# Side-chain swaps in a minibinder against ferrous iron transport protein A

How can a small protein grip a surface that mixes greasy side chains with polar groups? The site considered here, on ferrous iron transport protein A from Chloroflexota, presented hydrophobic residues on strands, helices and a proline-containing loop, interspersed with amides and charged side chains. Covering nonpolar surface is generally favorable, but a polar group that loses its water usually needs a new hydrogen-bond partner.

The target sequence, which may be one domain of the protein: MMTGQTTLDQLQPGVKARVISLANTGTERRRFMDLGILPGARIEVELQNPLGDPTAYRIRGAVIALRREQANQIAITMEEETERQ

The starting minibinder, 64 residues long: PYYKETIEENYPGVKAEDLTVIDEEPEIIPYEDNSVVVRTKSGRRFHVLIDEDGNAKAIFELPQ

This is the structural model for those sequences.
């Protein structure tokens, strides 16, 4: 069982994560890579959308709106919450 | 446009008629959607993803 692995669409505001891998292929994978969605990239929820889907994610320094069907193709590992002193 | 009314419906204190399109670089990269940035008289800003007919697909209030 993979420890701490889930997909981006499960990430909650206030939780930092890192990208593990991309499940998509072809043109969509290339677009993700061009946007900086790469293994090792830090990612978190930036802005919520009252209409529900998509959600805006901060990926390194860029903010990108992704729909659930796109976000669920990005495997992530969650890190501890960022609240500290 | 219909997206302004959608903003009003979801954000207390915002009137559609008070929203003005502004010429700002997008702060949010839309995946494959068109977008507009609008501002209220009080300075609240929204990045809106829209379809071909001007309907809102997503609304993100931008921080001041």
């Amino acid at each position: 069982m993979m420890t701490g692995q889930t997909t981006l669409d499960q990430l909650q505001p206030g939780v930092k994560a890192r990208v593990i891998s991309l499940a998509n292929t072809g043109t969509e994978r290339r677009r993700f890579m061009d946007l900086g969605i790469l293994p090792g990239a830090r990612i978190e929820v930036e802005l919520q959308n009252p209409l529900g889907d998509p959600t805006a994610y901060r990926i390194r320094g860029a903010v990108i709106a992704l729909r659930r069907e796109q976000a669920n193709q990005i495997a992530i590992t969650m890190e501890e919450e960022t609240e500290r002193q | 446009p219909y997206y302004k009314e959608t903003i009003e419906e979801n954000y207390p204190g915002v009137k559609a008629e008070d929203l003005t399109v502004i010429d700002e670089e997008p702060e949010i990269i839309p995946y494959e959607d068109n977008s507009v940035v609008v501002r209220t008289k009080s300075g609240r800003r929204f990045h809106v993803l829209i379809d071909e007919d001007g309907n809102a697909k997503a609304i993100f209030e931008l921080p001041q």

All structures and effects on binding described here were computed, and none was tested by experiment.

In the starting model, a binder loop lay along a target strand. Binder I29 formed backbone hydrogen bonds with target V63 and A65, flanked by the side chains of binder I28 and Y31. The binder's third strand placed A58, I59 and F60 against the region around target N49 and P54, while binder T6, N10 and Y11 met target P50 or L51. Each mutant was compared with the baseline, meaning the best design up to that point.

## F60L

The F60L mutant was a far poorer predicted binder than the starting design. Binder F60 had rested against target L47, Q48, N49, P54, T55, A56 and A65, whereas the mutant could not be placed reliably on the target. Leucine is also hydrophobic, so the result suggested that the size and flat shape of the ring mattered.

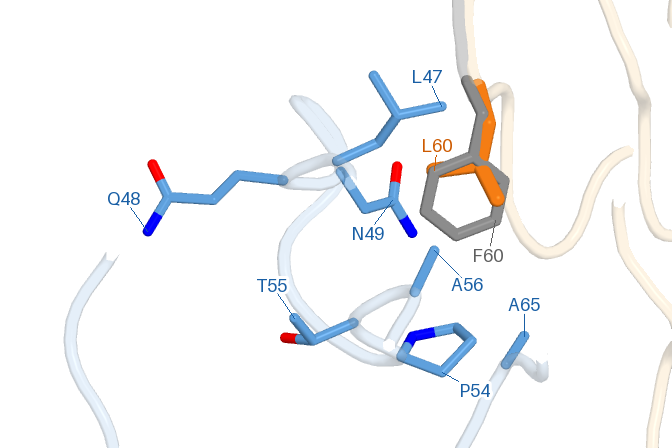
F60L, with the old side chain in gray, the new one in orange, and target residues including L47, N49, P54 and A65 in blue. The close-ups each come from a single predicted structure, whose polar contacts are dashed; a bond that most other predictions lack is treated as absent in the text.

## I29L, K57Y and A58Q

Predicted affinity fell sharply with I29L, K57Y and A58Q. In the baseline, the binder's I29 side chain lay against target L35 and I64, its A58 met target P54, and its K57 only grazed that target loop. The mutant had no dependable bound arrangement. Altered branching at position 29 or crowding at 58 could have been responsible, but the swaps were not separated.

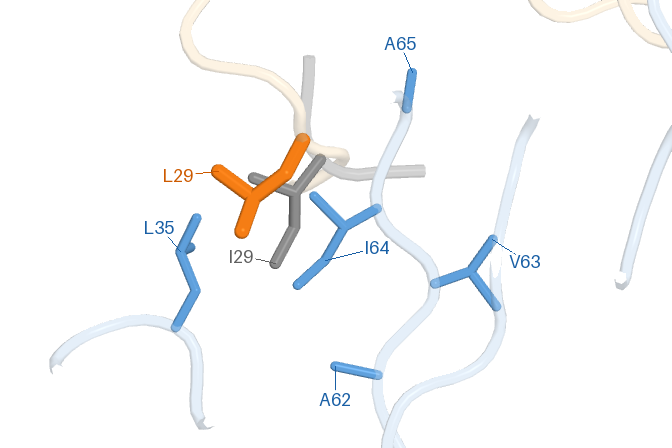
I29L near target L35, V63, I64 and A65, with the mutant overlaid on the earlier design's pose.

## Y11I, L49V and F60I

Combining Y11I, L49V and F60I gave a much lower predicted affinity. Binder Y11 had contacted target P50, and binder L49, on the second strand, had just reached target P54 and A65. The new contacts were too uncertain to interpret. Loss of the F60 ring was a plausible cause, given F60L, although the other swaps may have contributed.

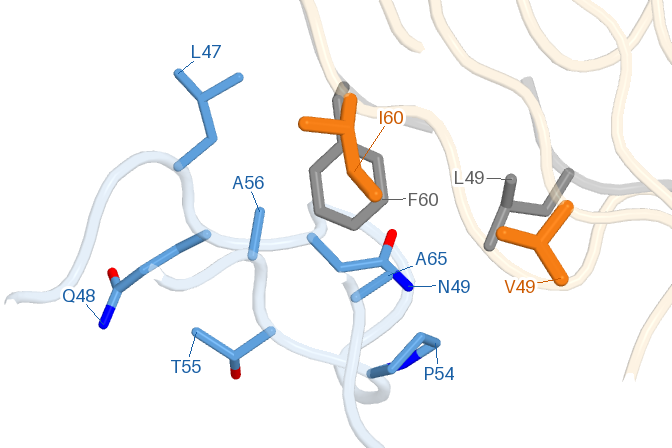
F60I and L49V beside target L47, N49, P54 and A65.

## I28V, A58Q and F60V

The mutant carrying I28V, A58Q and F60V was a much poorer predicted binder. Binder I28 had covered target L47, A56, V63 and A65, a patch partly shared with binder F60. No trustworthy complex emerged. Two smaller side chains may have left this patch underfilled, while glutamine added polar bulk where alanine had met target P54.

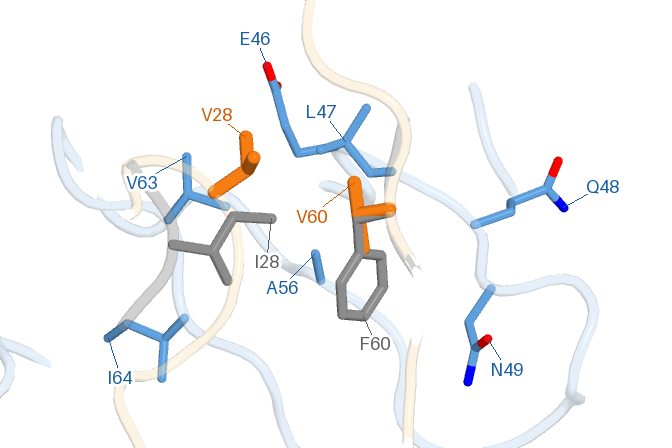
F60V and I28V near target L47, N49, A56 and V63, with the mutant superimposed on the earlier design's pose.

## T6Y and E32I

With T6Y and E32I, predicted affinity fell steeply, and the starting design remained the baseline. Binder T6, in the first helix, had touched target L51, while the binder's loop residue E32 had no persistent partner. The mutant's placement was uncertain, and the old contacts did not reveal which swap was at fault.

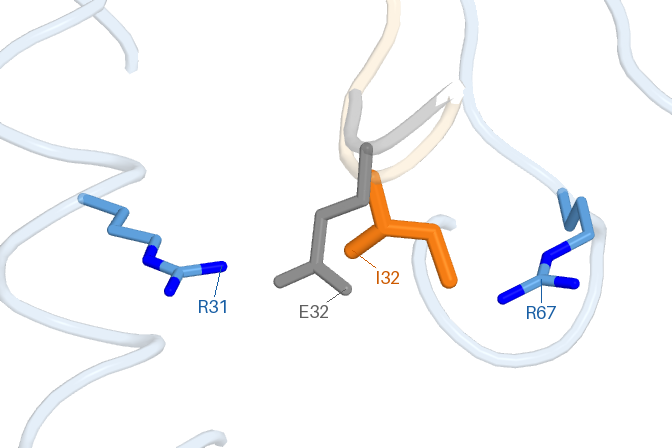
E32I with target R31 and R67.

## N10I and Y31L

Predicted affinity rose with N10I and Y31L, and both swaps entered the baseline. In the binder's helix, N10 had touched target P50, and isoleucine reached target L51 as well. In the binder's loop, Y31 had contacted target R31, F32, L35, L66 and Q70. Leucine traded the Q70 contact for target I64 and made a backbone hydrogen bond to target R31.

Elsewhere, binder E32 gained a hydrogen bond to target Q70 but approached the like charge of target E28. Binder T6, I28 and I59 lost contact with target L51, L47 and P50, respectively. Aliphatic side chains plausibly suited both nonpolar patches, but neither swap could be credited alone.

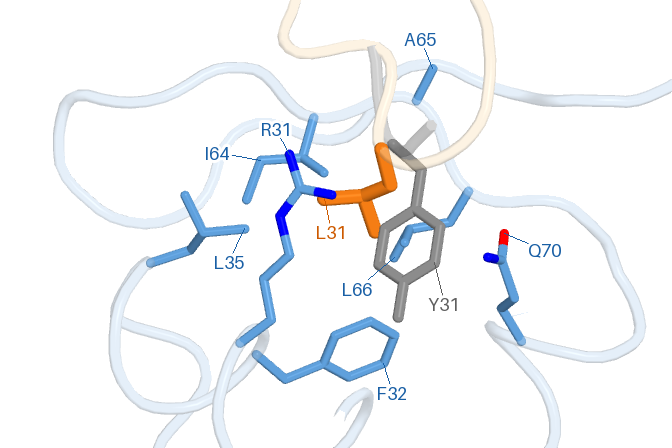
Y31L among target R31, F32, L35, I64, L66 and Q70.

## A58L

A58L made the new baseline a far poorer predicted binder. The methyl group of binder A58 had sat against target P54, and with leucine there was no convincing bound model. The likely inference was lack of room, since extra hydrophobic surface helps only where it fits.

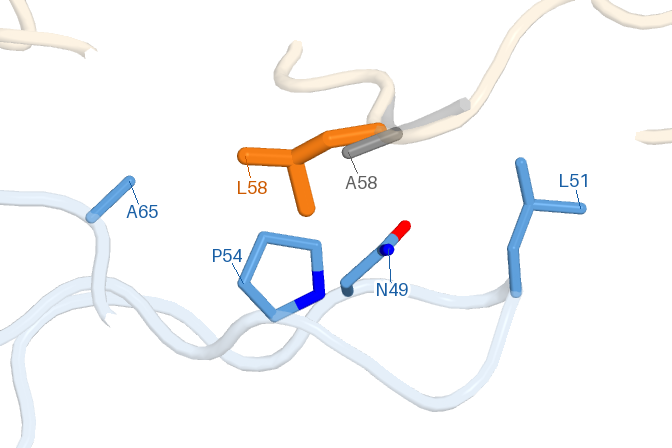
A58L beside target N49, L51, P54 and A65.

## F60N

Predicted affinity was far lower after F60N. The broad contact of binder F60, stretching from target L47 to P54 and A65, had no reliably modeled replacement. A short polar amide was presumably unable to cover the surface that the ring had covered.

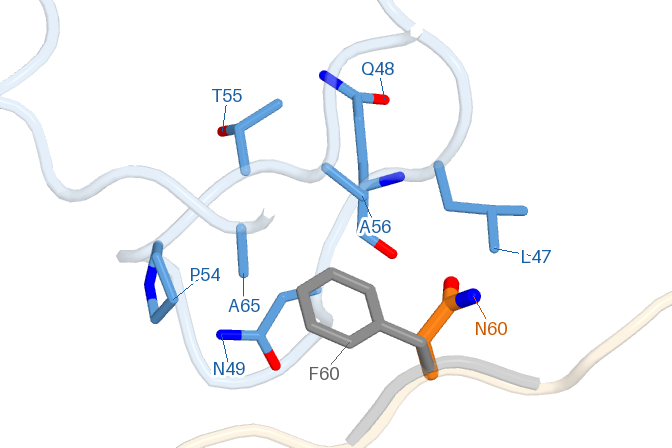
F60N near target L47, N49, P54 and A65, with the mutant laid over the earlier design's pose.

## E25P, N34D and K57L

Together, E25P, N34D and K57L produced a better predicted binder, and all three were carried forward. Binder K57 had been close to target R67, another positive residue. Leucine removed that pairing and only brushed target N49, L51, D53, P54 and R67. Binder loop positions 25 and 34 had no lasting target contact before or after, and binder E32 lost its hydrogen bond to target Q70.

Relief of charge repulsion was a reasonable explanation. However, proline can stiffen a loop and aspartate adds negative charge, so the other swaps could also have helped.

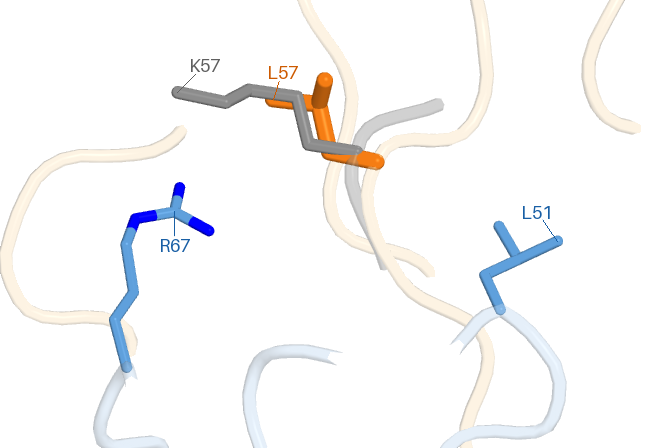
K57L with target L51 and R67.

## Y11V, A56Q and E61D

A large fall in predicted affinity followed Y11V, A56Q and E61D. Valine lost the contact that binder Y11 had made with target P50, and glutamine lost the light touch of binder A56 on target L51. Binder position 61 stayed marginally in contact with target L47, while binder F60 lost target A65. Valine may have been too short to reach the proline, though its effect was not isolated.

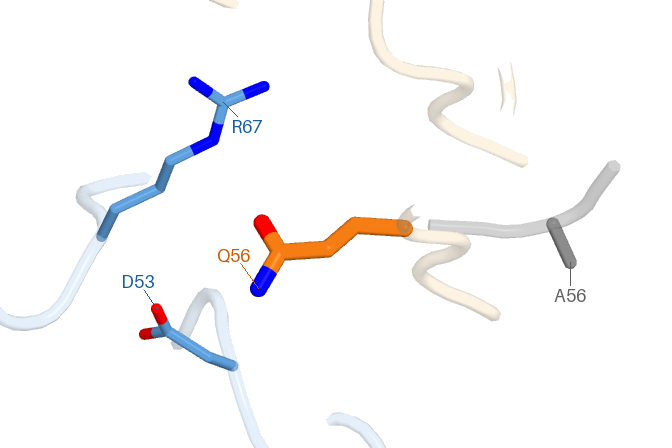
A56Q near target D53 and R67, with the old binder overlaid on the new pose.

## I10M and L31Q

The I10M and L31Q mutant was a poorer predicted binder. Methionine preserved the contacts with target P50 and L51, and binder T6 regained target L51. Glutamine formed a hydrogen bond to target Q70 but gave up leucine's packing against target I64 and L66 and its backbone hydrogen bond to target R31. This pointed tentatively to binder position 31, where a new polar contact may not have repaid the lost packing.

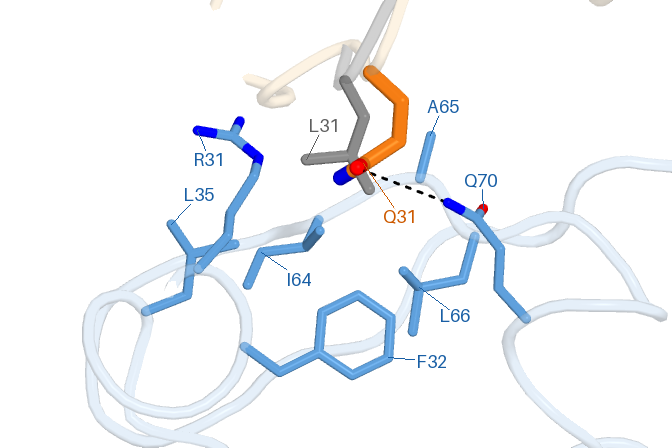
L31Q among target R31, I64, L66 and Q70.

## H47Q

Predicted affinity was higher with H47Q alone, and this mutant became the baseline. Neither histidine nor glutamine at this position on the binder's second strand made sustained contact with the target. The contacts therefore did not explain the gain.

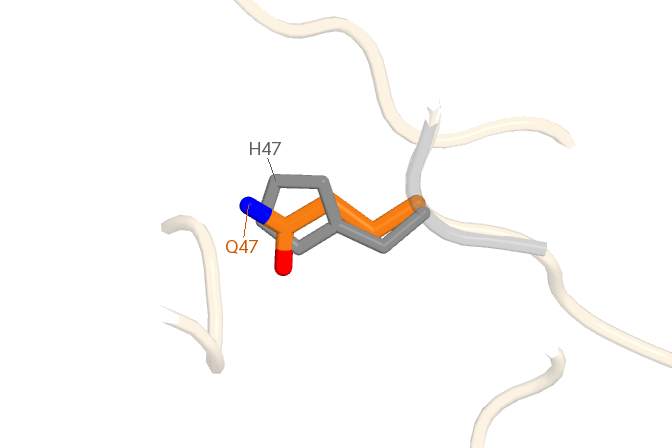
H47Q, with no target residue near enough to be drawn.

## I59H

The single swap I59H left predicted affinity much lower. Binder I59 had made a backbone hydrogen bond to target N49 and leaned on target L51. Histidine touched target P50 and L51, but the hydrogen bond disappeared. Binder I10 also lost both of those loop residues, and binder L31 exchanged target I64 for F32. The polar ring appeared to have shifted the binder's seating, illustrating how a side-chain swap can disturb a backbone interaction.

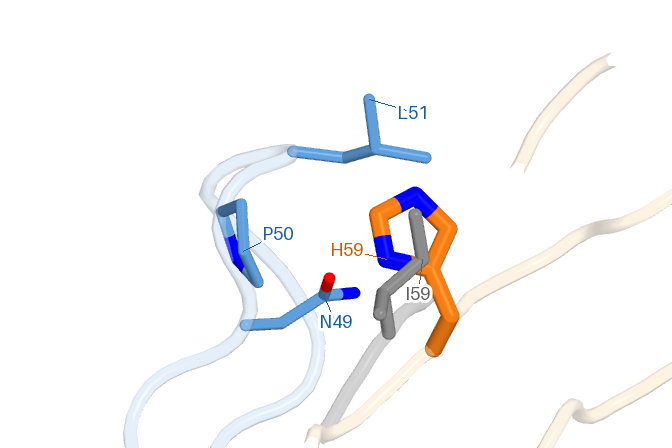
I59H beside target N49, P50 and L51.

## I28M, F60L and L62Y

I28M, F60L and L62Y together yielded a far poorer predicted binder. Binder I28 had lain against target A56, V63, I64 and A65, whereas binder L62 had scarcely reached target L47. The mutant's binding geometry was unresolved. F60L had already been damaging alone and may have sufficed here, with no evident rescue by its companions.

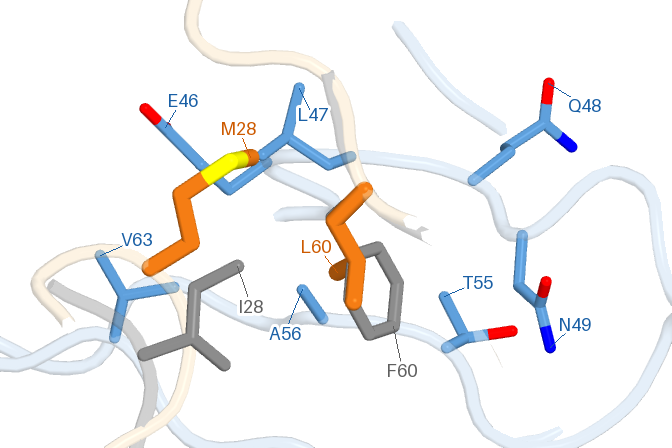
F60L and I28M near target L47, N49, A56 and V63, with the mutant placed on the earlier design's pose.

## I10H

Predicted affinity was essentially unchanged by I10H, so the baseline kept isoleucine. Histidine retained target P50 but lost L51. Meanwhile, binder T6 picked up target L51 and binder I59 picked up target P50, which may have compensated by keeping the loop covered.

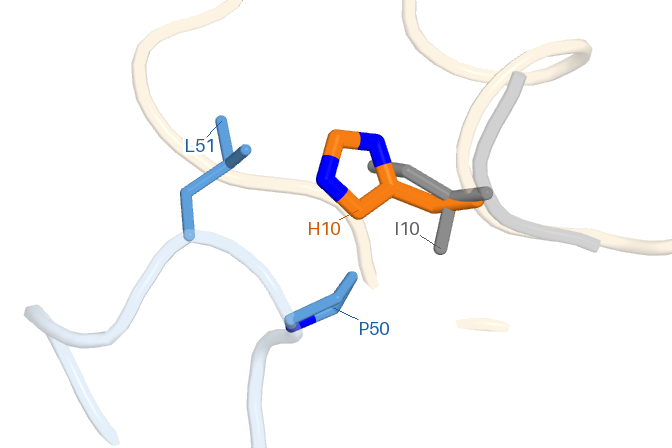
I10H with target P50 and L51.

## I10H, Q47L and A58G

When I10H was joined by Q47L and A58G, predicted affinity fell. Binder H10 again touched only target P50, and binder position 47 still had no stable partner. Glycine reduced alanine's contact with target P54 to a light touch, and binder I59 lost its backbone hydrogen bond to target N49. Binder L31 gained target F32, while binder E32 bonded to target Q70 and neared the negative target E28.

Since I10H alone had been neutral, suspicion fell on the other swaps. Glycine may have loosened the strand, but replacing the previously helpful glutamine could also have mattered.

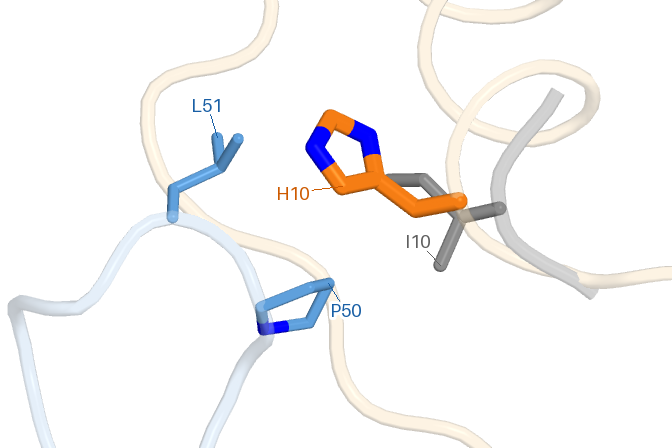
I10H in the triple mutant, beside target P50 and L51.

## The resulting design

The best design carried N10I, E25P, Y31L, N34D, H47Q and K57L, and was a far better predicted binder than the start. Its interface was modeled with confidence and included salt bridges from binder E32 and D33 to target R67.

Its sequence: PYYKETIEEIYPGVKAEDLTVIDEPPEIIPLEDDSVVVRTKSGRRFQVLIDEDGNALAIFELPQ

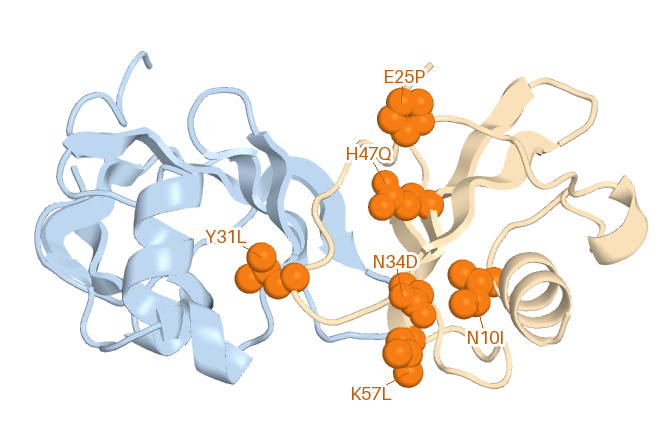
The whole final complex, with the target in pale blue, the binder in pale orange and the side chains that differ from the start as orange spheres.

## What the predictions favored

On the binder's third strand, the predictions favored phenylalanine at 60, spanning the surface around target L47, P54 and A56. Every mutant that replaced it was a far poorer predicted binder, although no other aromatic residue was tried. They also favored a small alanine at 58 against target P54, and isoleucine at 59 with its backbone bonded to target N49.

In the binder's loop, the favored arrangement kept I28 and I29 along the target strand, though neither was swapped alone, and placed leucine at 31 against target I64 and L66. Near target P50, binder Y11 was retained, while position 10 accepted isoleucine or histidine. Around target R67, the best model had neutral or acidic side chains.

The predictions argued against shrinking binder position 60, enlarging 58 or placing histidine at 59. More tentatively, because those swaps came in groups, they disfavored glutamine at 31, glycine at 58, a smaller residue at 11 and a positive charge at 57.